Side-chain changes in a minibinder against a Nitrospira DUF4398 protein

The site on the DUF4398 domain-containing protein from Nitrospira sp. posed a mixed chemical problem. Its helices presented aromatic and aliphatic side chains among arginines and glutamates, so a binder had to cover nonpolar surface while accommodating charges that are costly to remove from water. All structures and effects on binding described here were computed, and none was measured.

Target sequence: MNGEEVVVQAFEHAVKMARDVTRPAYESLQWAAKAEAYAFALCQYSRDLTGPGGFMFWHEQALSAYRLGRQQLTELRKEYKEVG

Starting binder sequence: KKKLTEEEKKENKKTEKELKELLEEIKKLKKEYKKLSKLAKTDPEAKKALDKVLDKLPKYSYEFVDIGQDYYDENDLDLEKMNKELDEALGIN

The predicted pose of the binder on its target:
Amino acid sequence: MNGEEVVVQAFEHAVKMARDVTRPAYESLQWAAKAEAYAFALCQYSRDLTGPGGFMFWHEQALSAYRLGRQQLTELRKEYKEVG
Amino acid sequence: KKKLTEEEKKENKKTEKELKELLEEIKKLKKEYKKLSKLAKTDPEAKKALDKVLDKLPKYSYEFVDIGQDYYDENDLDLEKMNKELDEALGIN
């Protein structure tokens, strides 16, 4: 397995972990941040920075995961206040 | 229904200005990304500029989400509209 394949696998794993709704929101945000770092590294290997597999494709996936984690944290914060 | 103090109104104005400025910067960075991604294939100066765009674009996108989601939630504003504005700035339709 070459270095680029390892980073692709790491990215895909990070996105999967970030989207796992059974995981605490702070972990989801950490995994989303890792996914973005891997996306940046993958862009250093790619010659085509536009279309599928370019930076914006990977950034879109990482951003989507980040939004979900942020929303879960906000909903948890609301539920905590409502119980009090 | 919210009752806003003068201090809260002033803080909301600052936040809206910050969000608008972030969105404008994201739009600029996306335009630069499109141009530079083509030029960077053969121009080292364009490649250096592209690297800066790739560093800034996610930072500004995440900052917009961080500030914007809290602001929209606290003021009962339409979060879907906020997400749509960011998607459009990034070219995600």

Each trial altered the baseline, meaning the best design up to that point, beginning with this helical 93-residue minibinder.

In trial 1, predicted binding by the K41R/N83L/D87E variant trailed far behind that of the baseline. On binder helix 3, N83 had made a backbone hydrogen bond with target R67 and D87 a salt bridge to it, while K41 on helix 1 had no steady partner. The variant could not be placed reliably. Disruption around R67 was a plausible cause, although no change was tested separately.

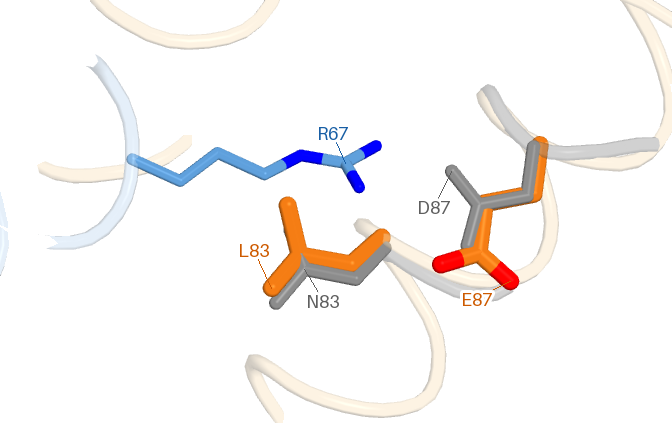
N83L/D87E laid onto the earlier pose near target R67, with old side chains gray, new ones orange and target residues blue. Dashes in these pictures mark polar contacts in a single prediction; some don't hold up in repeat predictions, and the text doesn't count them.

In trial 2, the complex with the binder bearing K30G/V65A was predicted to be far looser. Binder K30 on helix 1 had rested against target M56, and V65 on helix 2 against target Y66, R67 and R70. No dependable pose emerged. Both changes removed packing surface, and glycine may also have destabilized its helix.

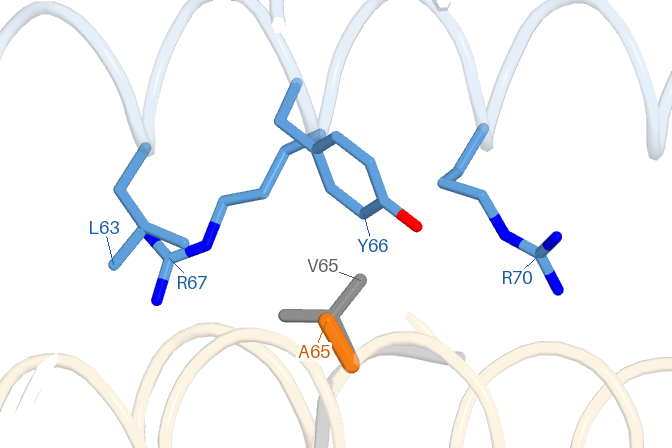
V65A with target L63, Y66, R67 and R70.

Trial 3 examined Y33I/N83F, which greatly diminished modelled binding. Binder Y33 on helix 1 had hydrogen-bonded to the backbone of target L49 and lain against F55 and M56. Isoleucine lacks both ring and hydroxyl, while phenylalanine at binder position 83 replaced a polar neighbor of target R67. With the variant's placement uncertain, neither loss could be singled out.

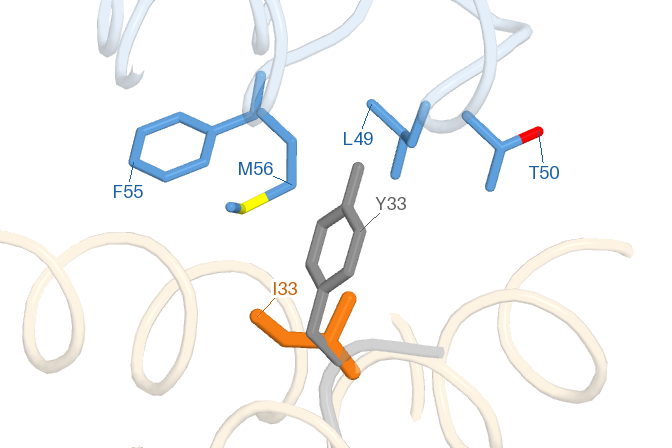
Y33I laid onto the earlier pose, with target L49, T50, F55 and M56.

In trial 4, D73Q/I92N was expected to weaken binding. On binder helix 2, Q73 still touched target T74 but lacked the aspartate's salt bridge to K78, and binder D70 lost its bridge to target R77. The binder's loop residue N92 kept the contact with target E60. The lost charge pairs probably outweighed new packing elsewhere against target L63 and R67.

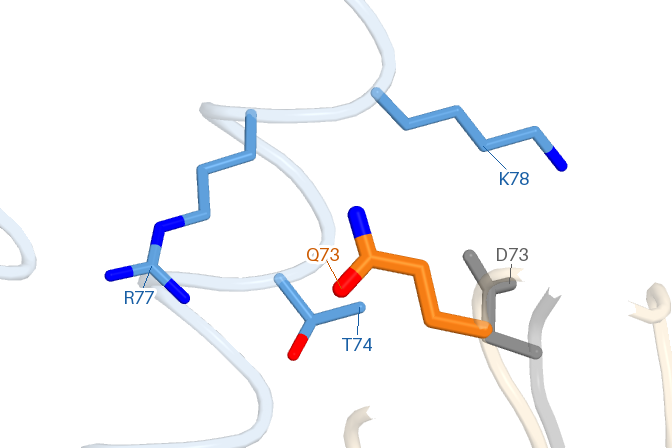
D73Q with target T74, R77 and K78.

When K41G/D87Y was introduced in trial 5, predicted binding held about steady, and the baseline was kept. Binder position 41 still had no partner. Y87 exchanged the salt bridge to target R67 for a hydrogen bond and reached target L63, while binder N83 lost its backbone hydrogen bond with R67. These gains and losses may have cancelled.

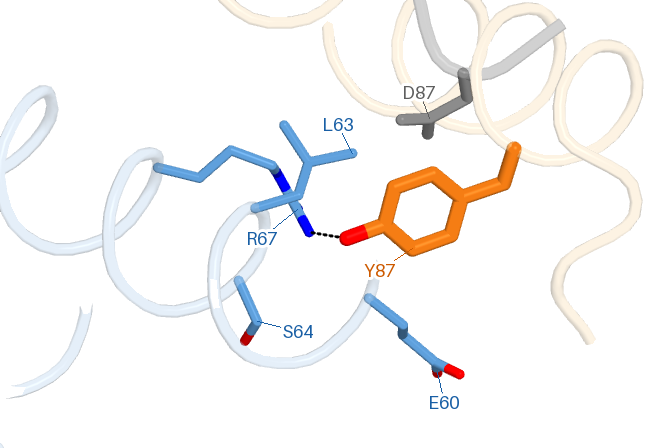
D87Y with target E60, L63, S64 and R67.

In trial 6, computed binding by the D70E/N83S variant fell far short of the baseline. Binder D70 on helix 2 had paired with target R70 and R77, and N83 had engaged target R67. The longer acid or the smaller serine could have disturbed these interactions, but there was no trustworthy pose to distinguish the two.

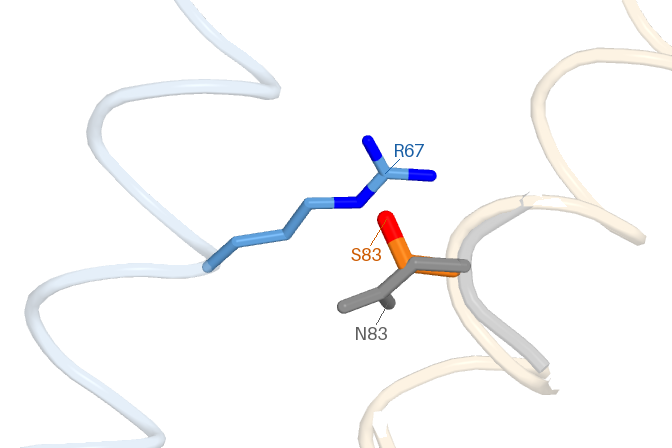
N83S laid onto the earlier pose beside target R67.

In trial 7, the complex with the binder bearing V65Y/Q69E/E85K was predicted to be tighter, and all three changes were carried forward. Binder Y65 kept valine's contacts with target Y66 and R67, reached L63 in place of R70, and hydrogen-bonded to R67. Also on helix 2, Q69 had only grazed the target, whereas E69 formed a salt bridge with target R70 and a hydrogen bond to Y66. Binder D66 gave up contacts with those same residues, and binder K47 gained a bridge to target D48. Position 85 on helix 3 made no steady contact, so the new ring and acid were the likelier contributors, though neither was isolated.

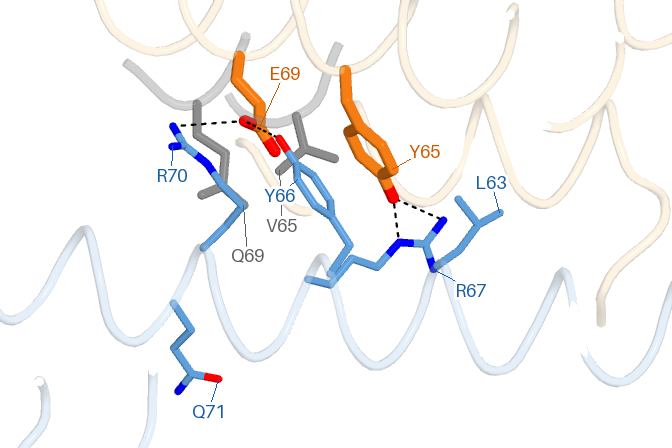
V65Y/Q69E with target L63, Y66, R67, R70 and Q71.

Trial 8 examined D70E alone, which enhanced predicted binding and entered the baseline. In this background, neither acid at binder position 70 contacted the target steadily. Binder D66 and N83 gained hydrogen bonds to target Y66 and R67, respectively, while binder Y65 and E69 lost theirs, and Y65 traded target L63 for R70. These exchanges did not clearly explain the gain. The result cast suspicion on N83S in trial 6, but the baselines differed.

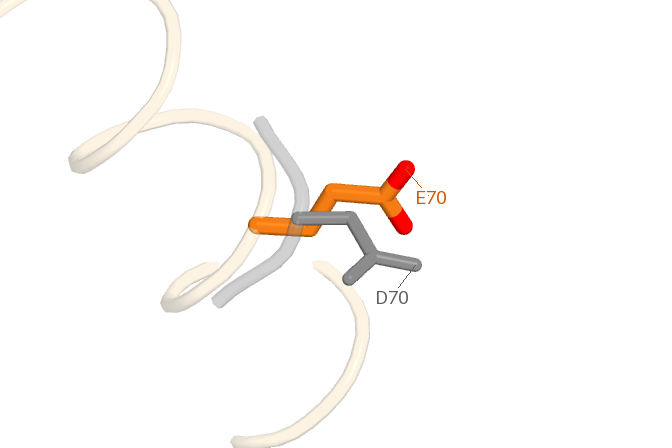
D70E, with no target residue close enough to be drawn.

In trial 9, L54W/E69W was expected to weaken binding severely. Binder L54 on helix 2 had sat against target R47 and F55, and E69 had paired with target R70. The variant had no well-defined pose. Tryptophan could not preserve the salt bridge, and either bulky ring may have crowded the interface.

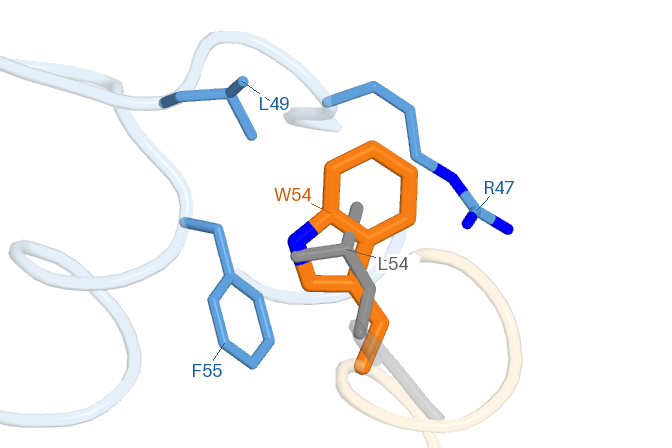
L54W with target R47, L49 and F55.

When L54K was introduced in trial 10, modelled binding declined. The lysine retained leucine's contacts with target R47 and F55 and even added a hydrogen bond to the R47 backbone. Placing a positive charge beside arginine may have cost more than that bond returned, although contacts around binder Y65 and D66 also rearranged.

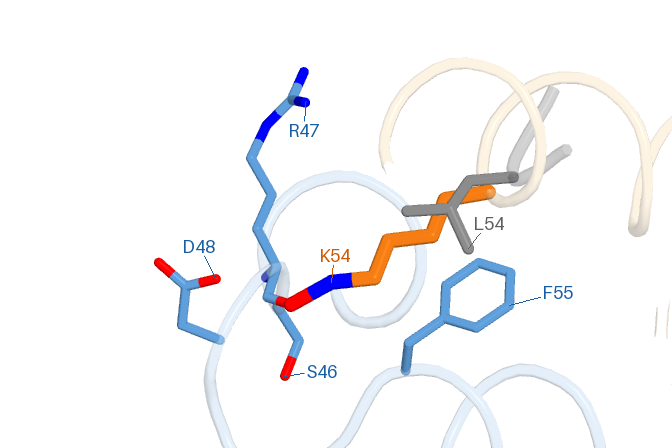
L54K with target S46, R47, D48 and F55.

In trial 11, predicted binding by the Y62N variant trailed that of the baseline. Binder Y62 on helix 2 had hydrogen-bonded to target E36 and nestled against E36, L63 and Y66. Asparagine merely brushed target F40. Although capable of hydrogen bonding, it was apparently too short to reach the acid or replace the ring's packing.

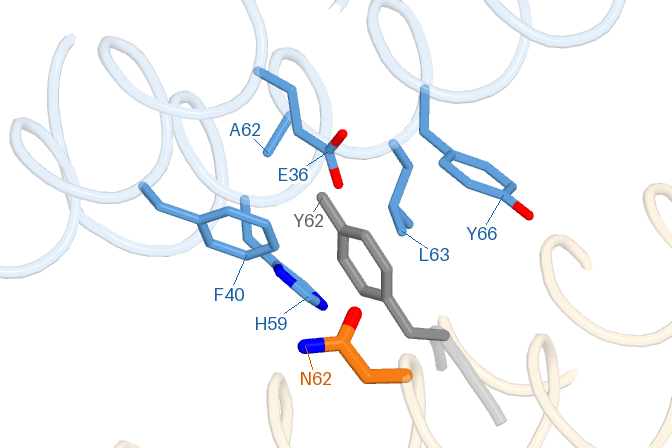
Y62N with target E36, F40, H59, A62, L63 and Y66.

In trial 12, the complex with the binder bearing S37E/P58M was computed to be looser. Binder position 37 on helix 1 remained at the fringe of target T50, and M58 on helix 2 met target F40, F55 and H59, just as proline had. The contacts did not explain the decline.

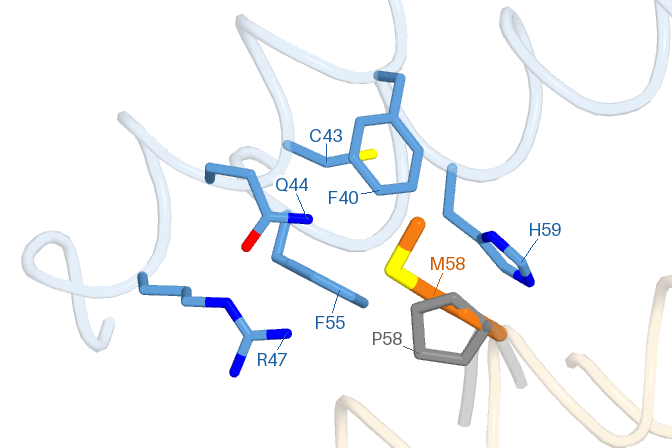
P58M with target F40, C43, Q44, R47, F55 and H59.

Trial 13 examined L54E, which left predicted binding essentially unaffected and was not retained. Like leucine, glutamate lay against target R47 and F55, but it formed no salt bridge with the arginine. Its tolerance suggested that this binder position accepted polarity, and that lysine's difficulty had been its positive charge or length.

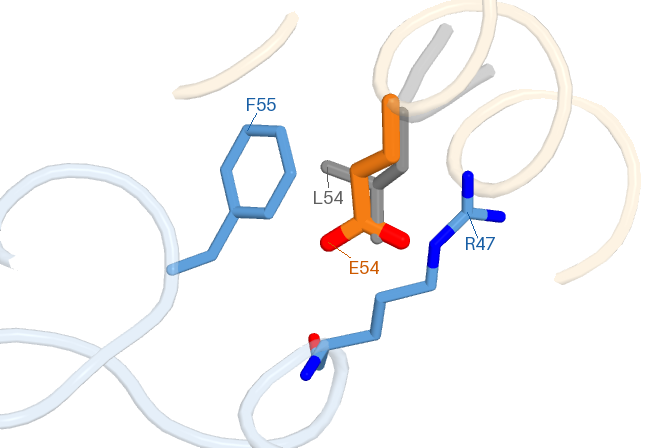
L54E with target R47 and F55.

In trial 14, L57A was expected to weaken binding greatly. Binder L57 on helix 2 had made only light contact with target F55, M56 and H59. Alanine settled against F55, but the pose shifted, breaking the bridge from binder K47 to target D48 and the backbone hydrogen bond between binder D51 and target R47. Leucine's bulk may have held the binder in register despite its sparse contacts.

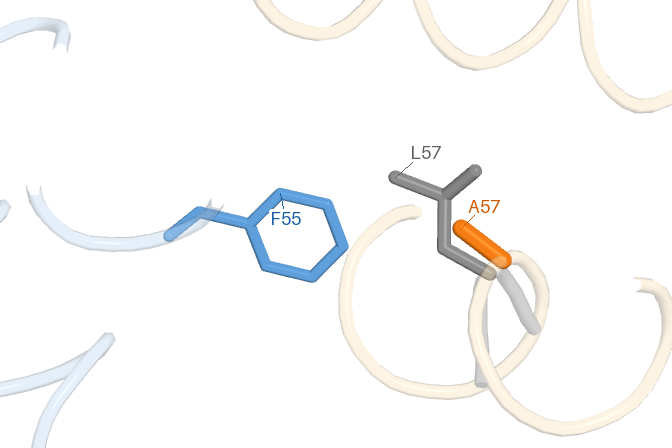
L57A near target F55, with the old binder laid onto the new pose.

When L54Q/E63K was introduced in trial 15, predicted binding improved, and the variant became the baseline. Binder Q54 kept the packing against target R47 and F55 and hydrogen-bonded to the R47 backbone, as lysine had, but without a positive charge. Binder Y62 gained a hydrogen bond to the backbone of target A62, and binder Y33 and D66 added packing against target F55 and Y66, respectively. Binder position 63 on helix 2 had no steady partner before or after, yet its charge reversal could have contributed indirectly.

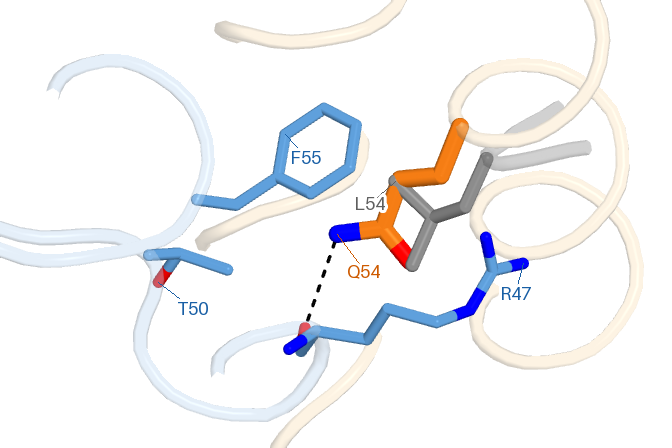
L54Q with target R47, T50 and F55.

In trial 16, modelled binding by the Y62A/L86V variant lagged far behind the baseline. Alanine lost the tyrosine's interactions with target E36, A62 and Y66, and valine on helix 3 no longer reached target L63. The binder moved, and its Y65 came away from target R67 and R70. Losing the tyrosine probably hurt, as in trial 11, and shortening the leucine may have compounded it.

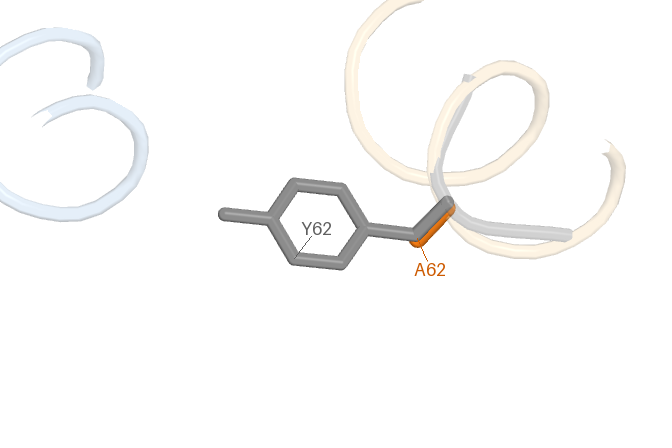
Y62A, with the old binder laid onto the new pose and no target residue close enough to be drawn.

In trial 17, the complex with the binder bearing E69S was predicted to be looser. Serine still touched target R70 but could not form glutamate's salt bridge, and binder Y62 lost its bond to the target backbone. Contact with this arginine seemed insufficient without a complementary charge.

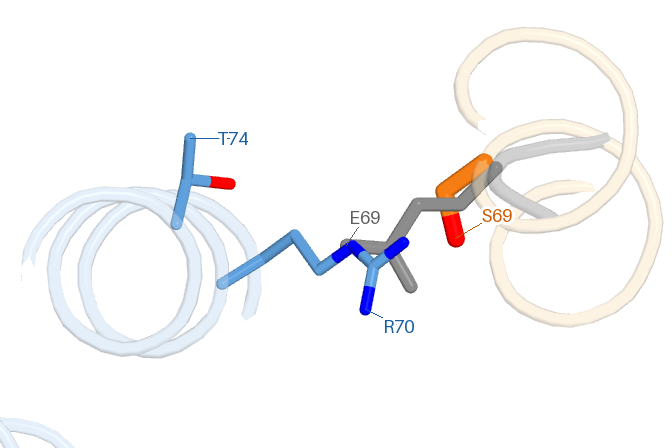
E69S with target R70 and T74.

The best design was that of trial 15, carrying L54Q/E63K/V65Y/Q69E/D70E/E85K. It was predicted to bind far better than the starting design, with a confidently modelled interface.

Final binder sequence: KKKLTEEEKKENKKTEKELKELLEEIKKLKKEYKKLSKLAKTDPEAKKALDKVQDKLPKYSYKFYDIGEEYYDENDLDLEKMNKKLDEALGIN

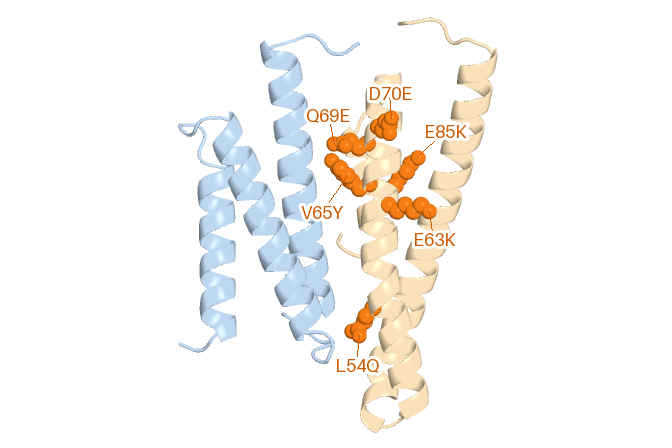
The whole final complex, with the target pale blue, the binder pale orange and side chains that differ from the start as orange spheres.

The predictions favored an interface carried by binder helix 2, with tyrosine at 62 reaching target E36 and Y66, leucine at 57 near target M56, and an acid at 69 opposite target R70. They also favored, within combined changes, tyrosine at binder position 65 across target Y66, R67 and R70, and neutral glutamine at 54 beside target R47 and F55. Glutamate at binder position 70 helped in the later background without steady contact. On the flanking helices, the favored design kept K30 and Y33 against target M56, L86 against target L63, and polar N83 and acidic D87 beside target R67, although none was changed alone. The predictions argued against lysine at binder position 54, small residues at 57 or 62, and loss of the charge at 69, and, with less certainty about the cause, against tryptophans at 54 and 69 or replacement of N83.